User: The target is a PTS EIIA type-2 domain-containing protein: MSSCSARQPPTRSASCTSGGTGATASSPRSSDRPPRGPNVRLNLLLAPANIFLDIPARTREEVLVYVAEQLERAGVVKRSMELVDLLLDRERLGATVVGEDTAIPHCKVPGLHGIVAAFARVSEPIQFGPEGETARLFFFVLSPEEQPAAHLQVLANIARLLRKPQVRQLFESAHDAEALAAGLVRAEAHA

The starting nanobody, numbered sequentially along its chain, is: QVQLVESGGGLVQAGGSLRLSCAASGRLGDDDVLGWFRQAPGKEREFVAVVLELIDLIDYAHSVKGRFTISRDNAKNTVYLQMNSLKPEDTAVYYCAVVRPGGGPYNRLYWGQGTQVTVSS

The two are predicted to dock like this:
């Protein structure tokens, strides 16, 4: 893990004091409200442009390629196939399928400036796990290497939201990305 | 409101094993993210391992995969880090962390006091 990172592109701290990530050496705070840091709420990370409904993918690899190519076209990542490789490398360490036809593909991306969330849905479940587990809902989380705590917090937030039937229904049934994004804002306001 | 106490650190020869424990004072839910971080002298704190029971998610830093195993014992309200095939590069203070639901845009993050692991060559 290299030098300091921050809300802005990294600047180096001469003494290597904390100044970057939620994983830095800062002492734990005594208050019950943490200081402001990278945004970890899904509704603030998941822009409508990163919501891909009913995509034409029939295999795990096709889902990963589709989303990576969309993110590359949008300028969010530099090379889609490098992203696909990172996602597949992460899947090899342990499948990201989490039950109820949902997967949370995620990885650290060198050079990424902030956390990126994306969502994809397919019409029919596809195999996404080594024991025949299937998914049709795909939540992508891409994080800078310098923000491992924020990465975990985003994953936790997705898991908690998906525990709510109304939220799962929103992702399963929304007809367009803007409606989905608006519904998510309302759902997280009540979280 | 969660207090975390790590134990199980110590001095061990390279190739050896240690098991770290982190006992929580409050009940840990299946939606709490439980993790281990470490900090070597002069370096920033880095991610080691995480478990999120709600979705059966376990993740490891590349440098420890295949050697370290995170687990959790709900009856004892404790998270463990089994560290095998230890290397001098694993020398660090190891911290337990819990990420818990909170209001607003940020989750609550709780840290333990840390336990020293020293791996001699």
């Amino acid at each position: 893990m290299s030098s300091c990172s921050a809300r802005q592109p990294p600047t180096r701290s001469a003494s290597c004091t904390s100044g970057g990530t939620g994983a830095t050496a800062s002492s734990p705070r005594s208050s019950d409200r943490p200081p402001r840091g990278p945004n970890v709420r899904l509704n603030l990370l998941l822009a409508p442009a990163n919501i891909f409904l009913d995509i034409p993918a029939r295999t795990r690899e096709e889902v990963l390629v589709y989303v990576a190519e969309q993110l590359e076209r949008a300028g969010v990542v530099k090379r889609s196939m490098e992203l696909v490789d990172l996602l597949l490398d992460r899947e090899r360490l342990g499948a990201t399928v989490v039950g109820e036809d949902t997967a949370i593909p995620h990885c650290k991306v060198p050079g990424l400036h902030g956390i990126v969330a994306a969502f994809a849905r397919v019409s029919e479940p596809i195999q996404f796990g080594p024991e025949g587990e299937t998914a049709r809902l795909f939540f992508f989380v891409l994080s800078p290497e310098e923000q491992p705590a924020a990465h975990l917090q985003v994953l936790a937030n997705i898991a908690r939201l998906l525990r709510k039937p109304q939220v799962r229904q929103l992702f399963e049934s929304a007809h367009d990305a803007e409606a989905l994004a608006a519904g998510l804002v309302r759902a997280e306001a009540h979280a | 409101q969660v207090q975390l106490v790590e134990s199980g650190g110590g001095l061990v020869q390279a190739g050896g094993s240690l098991r770290l424990s982190c006992a929580a004072s409050g009940r840990l839910g299946d939606d709490d993210v439980l993790g281990w971080f470490r900090q070597a002298p002069g370096k920033e704190r880095e991610f080691v391992a995480v478990v999120l029971e709600l979705i059966d998610l376990i993740d490891y830093a590349h440098s420890v995969k295949g050697r370290f195993t995170i687990s959790r014992d709900n009856a004892k309200n404790t998270v463990y880090l089994q560290m095998n095939s230890l290397k001098p590069e694993d020398t660090a203070v190891y911290y337990c962390a819990v990420v818990r639901p909170g209001g607003g845009p940020y989750n609550r993050l709780y840290w333990g006091q840390g336990t020293q692991v020293t791996v001699s060559s």

Reply: All structures and binding outcomes here are predictions about the interface, and none is supported by experiment.

User: What does L57Q in CDR2 do?

Reply: Predicted binding is about the same. The binder's Leu57 rests against the target's His106 and Leu155, whereas the polar glutamine only grazes Arg90, Ala95 and His106. The nanobody shifts and its Asp31 loses a salt bridge to target Arg163, at no evident cost. The starting design remains the reference.

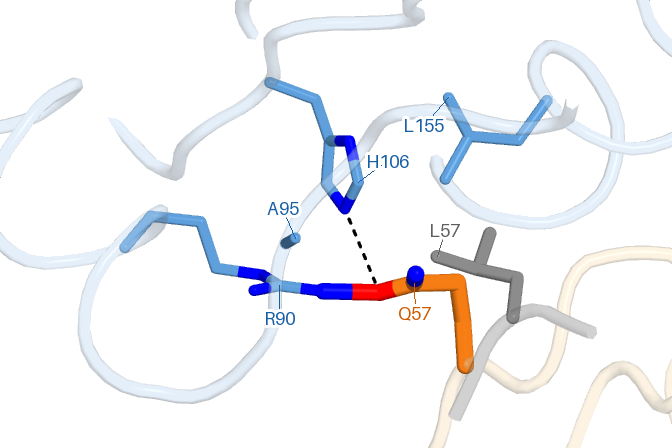
L57Q is shown with the old side chain in gray, the new one in orange, and target Arg90, Ala95, His106 and Leu155 in blue. These views use one predicted model apiece and draw its polar contacts as dashes; some don't hold up in repeat predictions, and the text doesn't count them.

User: How about D31G/I55V/D59K?

Reply: Predicted binding is far weaker, so the reference stays. There, binder Asp31 and Asp59 form salt bridges with target Arg163 and Arg90, respectively, and binder Ile55 sits against target Val98 and Ala159. The variant has no reliable placement. Removing both acids and putting lysine near an arginine plausibly hurts, but the mutations cannot be judged separately.

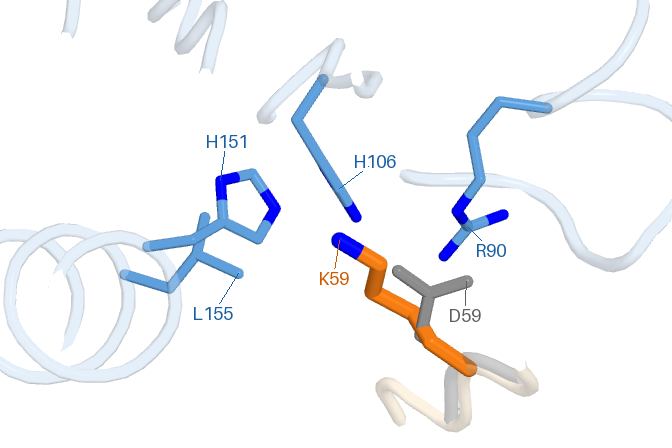
D59K is shown with target Arg90, His106, His151 and Leu155.

User: What happens with D59N/G104E/Y106D?

Reply: Predicted affinity is lower, and the variant is dropped. Asparagine removes the charge that pairs with target Arg90. In the reference's CDR3, the Gly104 backbone hydrogen-bonds to target Arg41, and Tyr106 lies against target Arg36. Acids might seem suited to those arginines, but no trustworthy bound structure emerges to show any pairing.

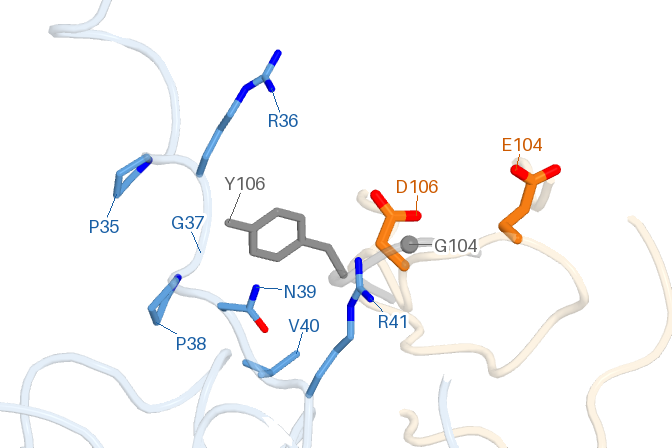
Y106D and G104E appear beside the target stretch from Pro35 to Arg41.

User: And I58L in CDR2?

Reply: The modelled interaction is essentially unchanged, as is the reference. Both residues hydrogen-bond to target Arg90 through their backbone, which probably explains why swapping these similar side chains matters little. The binder moves, and its Asp59 gains a hydrogen bond to target His106 without clear benefit.

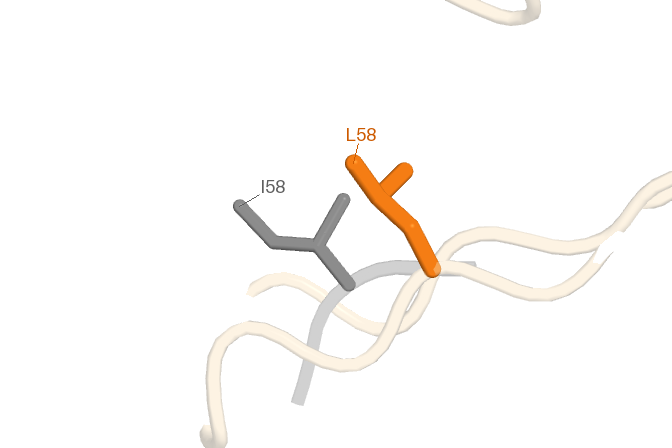
I58L is shown with no target residue near enough to draw.

User: What about V33L/L54R?

Reply: Predicted affinity is much lower, and neither mutation is kept. Val33 in CDR1 contacts Leu152 and Ala156 on a target helix, while Leu54 in CDR2 meets target Ala159 and Arg163. The variant cannot be placed with confidence. Leucine may crowd the helix, and the new arginine may repel Arg163.

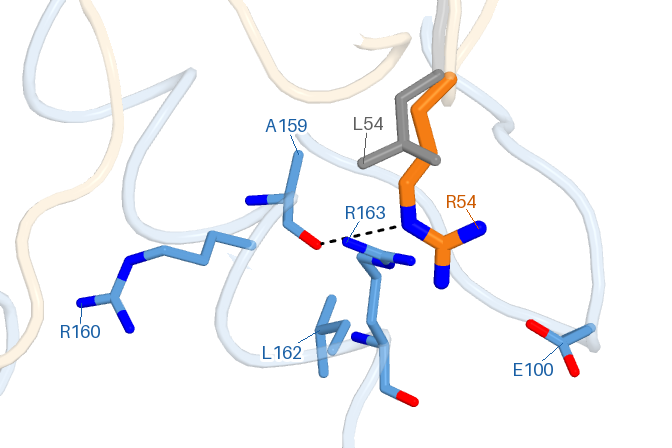
L54R is shown near target Ala159, Arg160, Leu162 and Arg163.

User: What does N107S in CDR3 change?

Reply: Predicted binding holds roughly level, so the reference stands. Binder Asn107 hydrogen-bonds to target Gln153, Asn157 and Arg160. In the shifted complex, the shorter serine simply leans on Gln153. That polar network apparently contributes less here than its appearance suggests.

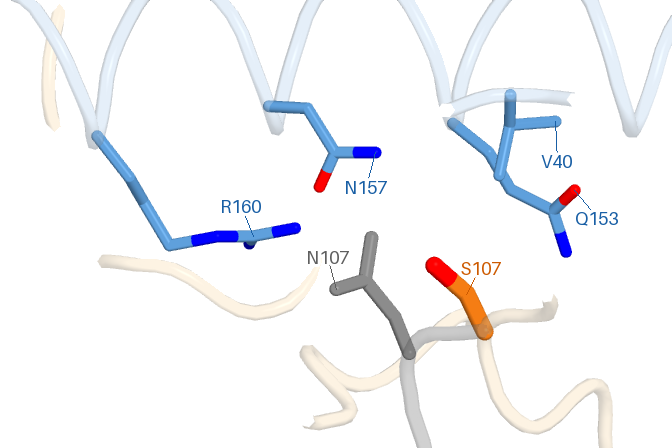
N107S is shown with target Val40, Gln153, Asn157 and Arg160.

User: How does D31E/I55S/D59E fare?

Reply: The modelled interaction gets weaker, and the variant is set aside. The glutamates keep the charges facing target Arg163 and Arg90 but reach farther, while serine replaces the hydrophobic side chain against target Val98 and Ala159. Altered salt-bridge geometry or lost packing could be responsible, with no dependable structure to distinguish them.

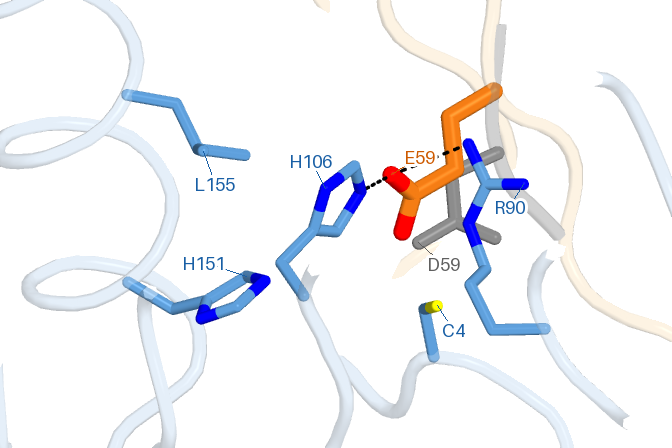
D59E appears with target Arg90, His106, His151 and Leu155.

User: And L54V?

Reply: Predicted affinity is much the same, leaving the reference in place. The smaller valine still touches target Arg163 but gives up Ala159. As the nanobody shifts, its Val99 and Leu109 gain packing against target Leu152 and Gln153, while its Asp30 loses a salt bridge to Arg163. Such gains and losses may cancel.

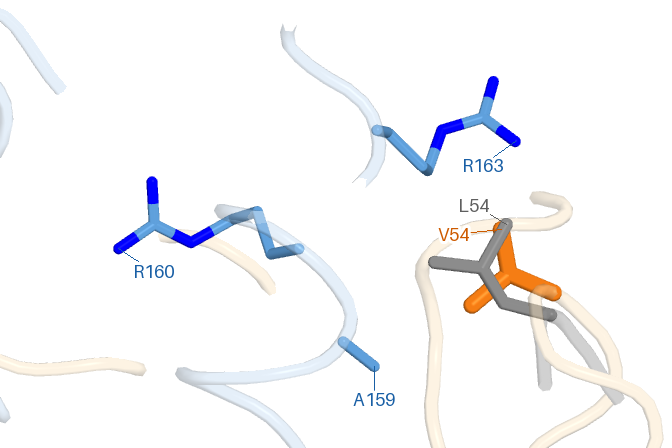
L54V is shown beside target Ala159, Arg160 and Arg163.

User: How does V50Y/D59K compare?

Reply: Predicted binding is much weaker, and neither mutation is kept. In the reference, binder Val50 contacts target Leu152, and binder Asp59 pairs with target Arg90. Where the variant sits is uncertain, but tyrosine may be too bulky and lysine may repel Arg90.

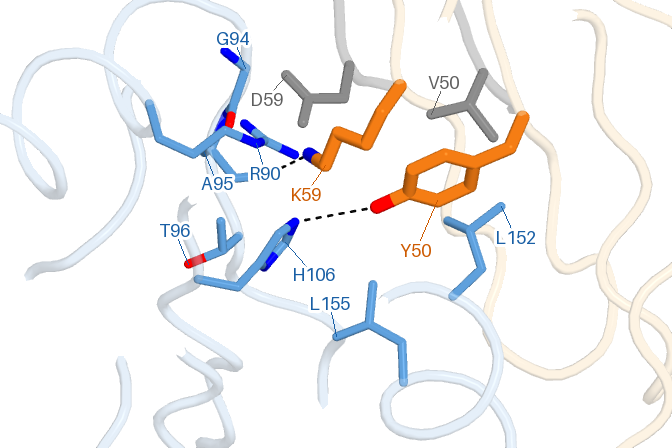
D59K and V50Y are shown with target Arg90, His106, Leu152 and Leu155.

User: What comes of Y106L in CDR3?

Reply: Predicted binding is stronger, and this variant becomes the reference. Tyrosine lies against target Arg36, whereas leucine only brushes target Val40. The binder resettles, bringing its Leu52 against target Leu155 and its Asp59 into a hydrogen bond with target His106, although its Asp30 and Asp31 lose their salt bridges to Arg163. The benefit may come from this repositioning more than from leucine's own contact.

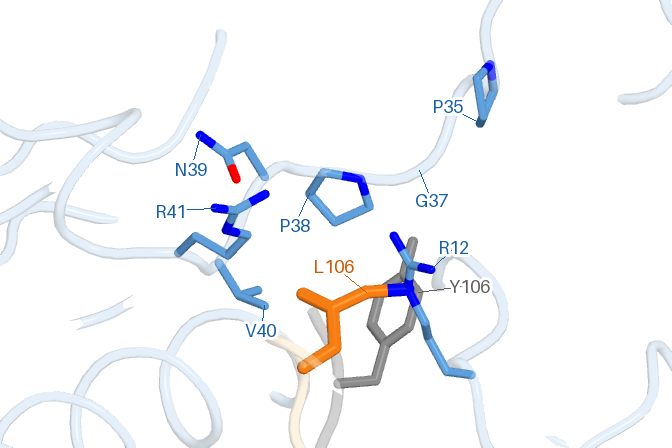
Y106L is shown near target Pro35, Val40 and Arg41.

User: What does N107A do on this reference?

Reply: It lowers predicted affinity and is not retained. Asparagine's hydrogen bond to target Asn157 gives way to alanine packing against target Gln153. The binder also moves, regaining the Asp30 salt bridge but separating its Leu52 from target Leu155. Either loss could matter in this setting.

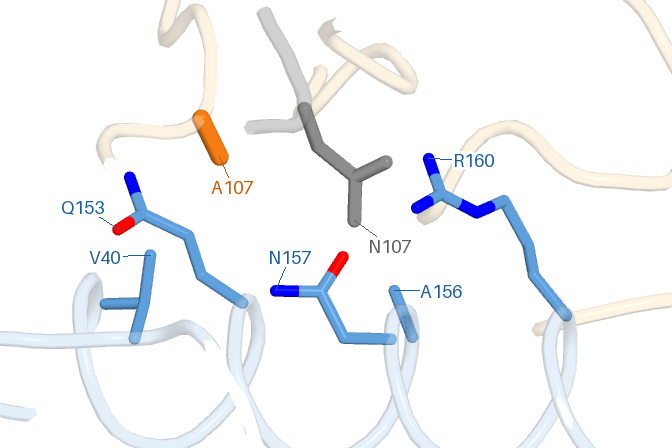
N107A is shown with target Gln153, Ala156, Asn157 and Arg160.

User: How about I55F/L57Y/P105R?

Reply: The modelled interaction gets far weaker, so the reference holds. There, binder Ile55 and Leu57 both contact target Val98, and binder Pro105 rests on target Arg41. The variant has no convincing bound arrangement. Two aromatic rings may overcrowd the Val98 patch, and arginine may be repelled by Arg41.

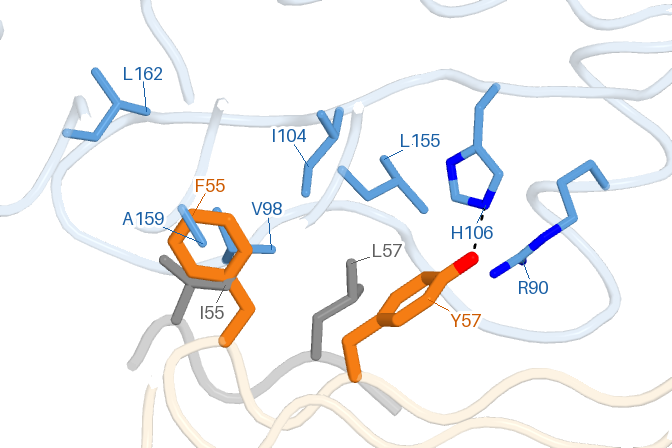
L57Y and I55F are shown among target Val98, Ile104, His106, Leu155 and Ala159.

User: What about G104N/L109F in CDR3?

Reply: Predicted binding is weaker, and the pair is dropped. Position 104 has no consistent target contact with either residue. Binder Leu109 only skims target Ala149 and Gln153, while phenylalanine presses against Ala149 and Ala6. However, the binder's framework Phe37 leaves target Pro148 and Leu152, and its Pro105 leaves target Arg41, which may outweigh the new packing.

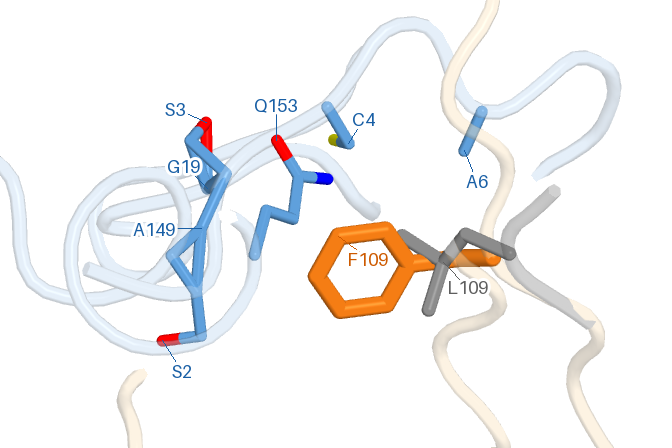
L109F is shown near target Ala6, Ala149 and Gln153, with the old binder laid onto the new pose.

User: And L109F alone?

Reply: Predicted affinity is again lower than that of the reference, which stays. The ring reaches target Ala149, but binder Pro105 once more loses contact with target Arg41. In this background, accommodating the larger side chain seems to cost more than it returns.

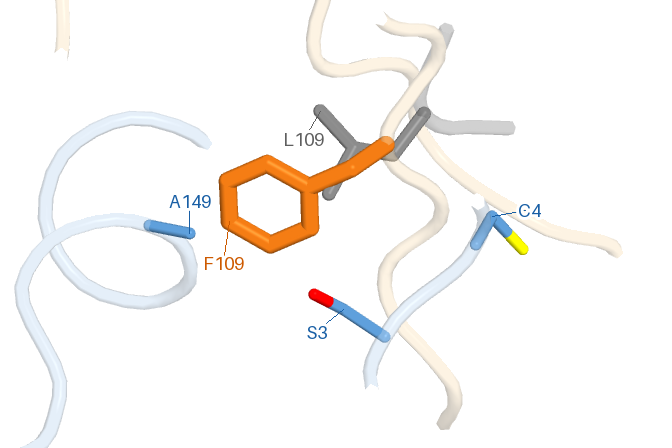
L109F appears with target Ser3, Cys4 and Ala149, with the old binder superimposed on the new pose.

User: What happens with L52F/D56N/L109F?

Reply: The modelled interaction gets stronger, making this the reference. In CDR2, Phe52 keeps leucine's contact with target Leu155 and adds Ala156. Binder Asp56 has no stable partner, whereas Asn56 lightly touches target Arg90, Gly94, Ala95 and Val97. Binder Phe109 now lies against both Ala149 and Gln153 of the target.

Elsewhere, binder Ile55 reaches target Leu155 and Asp31 recovers its salt bridge, though Phe37 loses some packing. Since L109F alone is unfavorable, one or both CDR2 mutations probably supply the gain or help the ring fit.

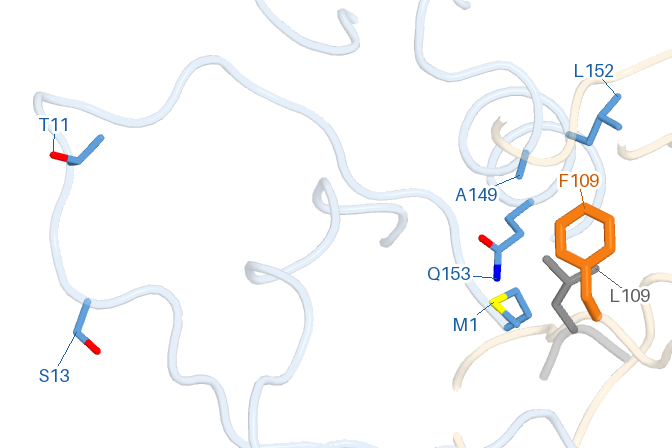
L109F is shown with target Ala149, Leu152 and Gln153.

User: What does G104N do now?

Reply: Predicted affinity is higher, and the mutation joins the reference. Glycine makes only a glancing contact with target Arg160, and asparagine has no persistent contact at all. The binder shifts, and its Asn107 loses a hydrogen bond to the backbone of target Ala156. These contacts do not explain the gain.

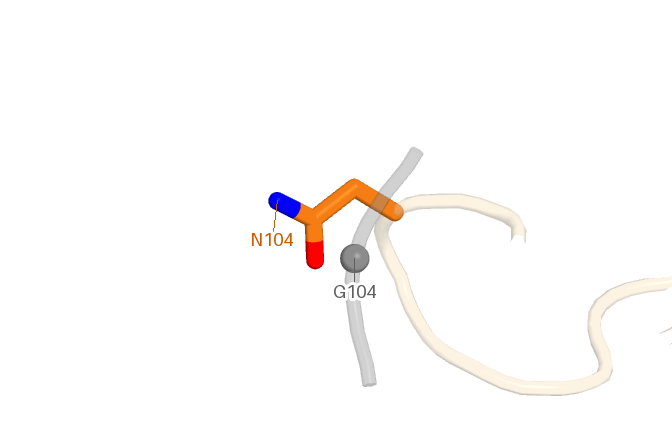
G104N is shown with no target residue within drawing range.

User: How does P101A/N107A fare?

Reply: Predicted binding gets stronger, and both mutations are carried forward. Ala101 keeps proline's contact with target Arg160. Ala107 retains a backbone hydrogen bond to target Gln153, adds one to Asn157 and nestles against Ala156. Small side chains may let CDR3 settle closer to the helix. N107A alone is unfavorable on an earlier reference, so its effect may depend on the surrounding changes, or P101A may provide the benefit.

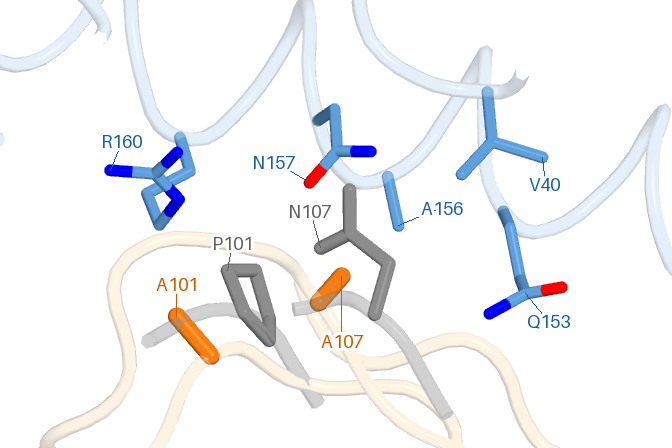
N107A and P101A are shown with target Gln153, Ala156, Asn157 and Arg160.

User: And L54R/A101M/A107N?

Reply: Predicted affinity is far lower, and the variant is discarded. Binder Leu54 contacts target Val98, whereas Arg54 lies against target Arg163, bringing like charges together. Met101 meets target Ala156 in place of Arg160, and Asn107 trades alanine's backbone hydrogen bonds for faint contacts. Binder Pro105 also loses its backbone hydrogen bond to Arg160. Repulsion fits both variants containing L54R, though neither isolates it.

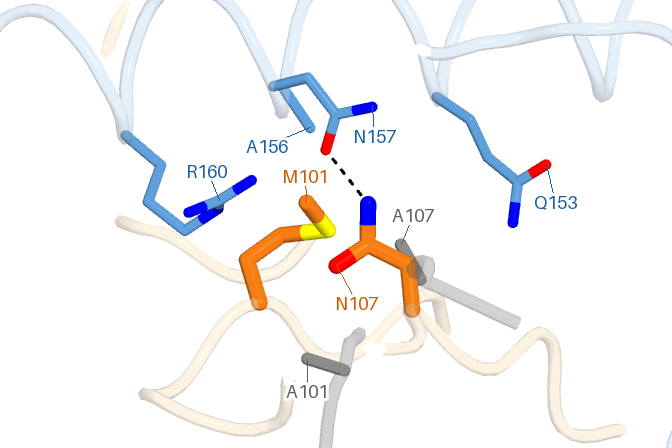
A107N and A101M appear near target Gln153, Ala156, Asn157 and Arg160, with the old binder laid onto the new pose.

User: Which design is best overall?

Reply: It carries L52F/D56N/P101A/G104N/Y106L/N107A/L109F, with a confidently modelled interface and far stronger predicted binding than the start: QVQLVESGGGLVQAGGSLRLSCAASGRLGDDDVLGWFRQAPGKEREFVAVVFELINLIDYAHSVKGRFTISRDNAKNTVYLQMNSLKPEDTAVYYCAVVRAGGNPLARFYWGQGTQVTVSS

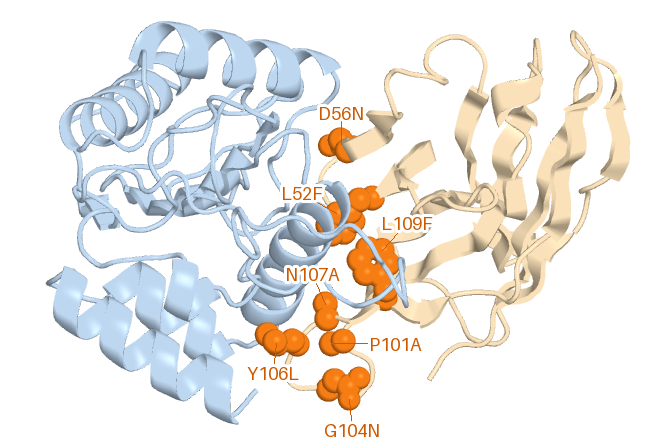
The whole complex shows the target in pale blue and the binder in pale orange, with side chains that differ from the start as orange spheres.

User: What does this target want from a binder?

Reply: The predictions favor hydrophobic coverage of the target helix around Pro148, Ala149, Leu152, Leu155 and Ala156. The binder supplies it with valines at 33, 50 and 99 and phenylalanines at 37, 47, 52 and 109, the last favored only in company with the CDR2 mutations. Its aliphatic Leu54 and Ile55 extend the patch to target Val98.

Around that patch, they favor an acidic Asp31 facing target Arg163, a neutral Asn56 hydrogen-bonding to target Arg90 and Ala95, and Leu106 against target Arg41. Alanines at 101 and 107 together suit a CDR3 that hydrogen-bonds to the helix through its backbone.

They disfavor combinations that put positive charge at binder positions 54, 59 or 105, near target arginines, or that shrink or enlarge Ile55. Mutations at 104, 107 and 109 appear in both stronger and weaker predicted binders, so they are best judged alongside the rest of the sequence.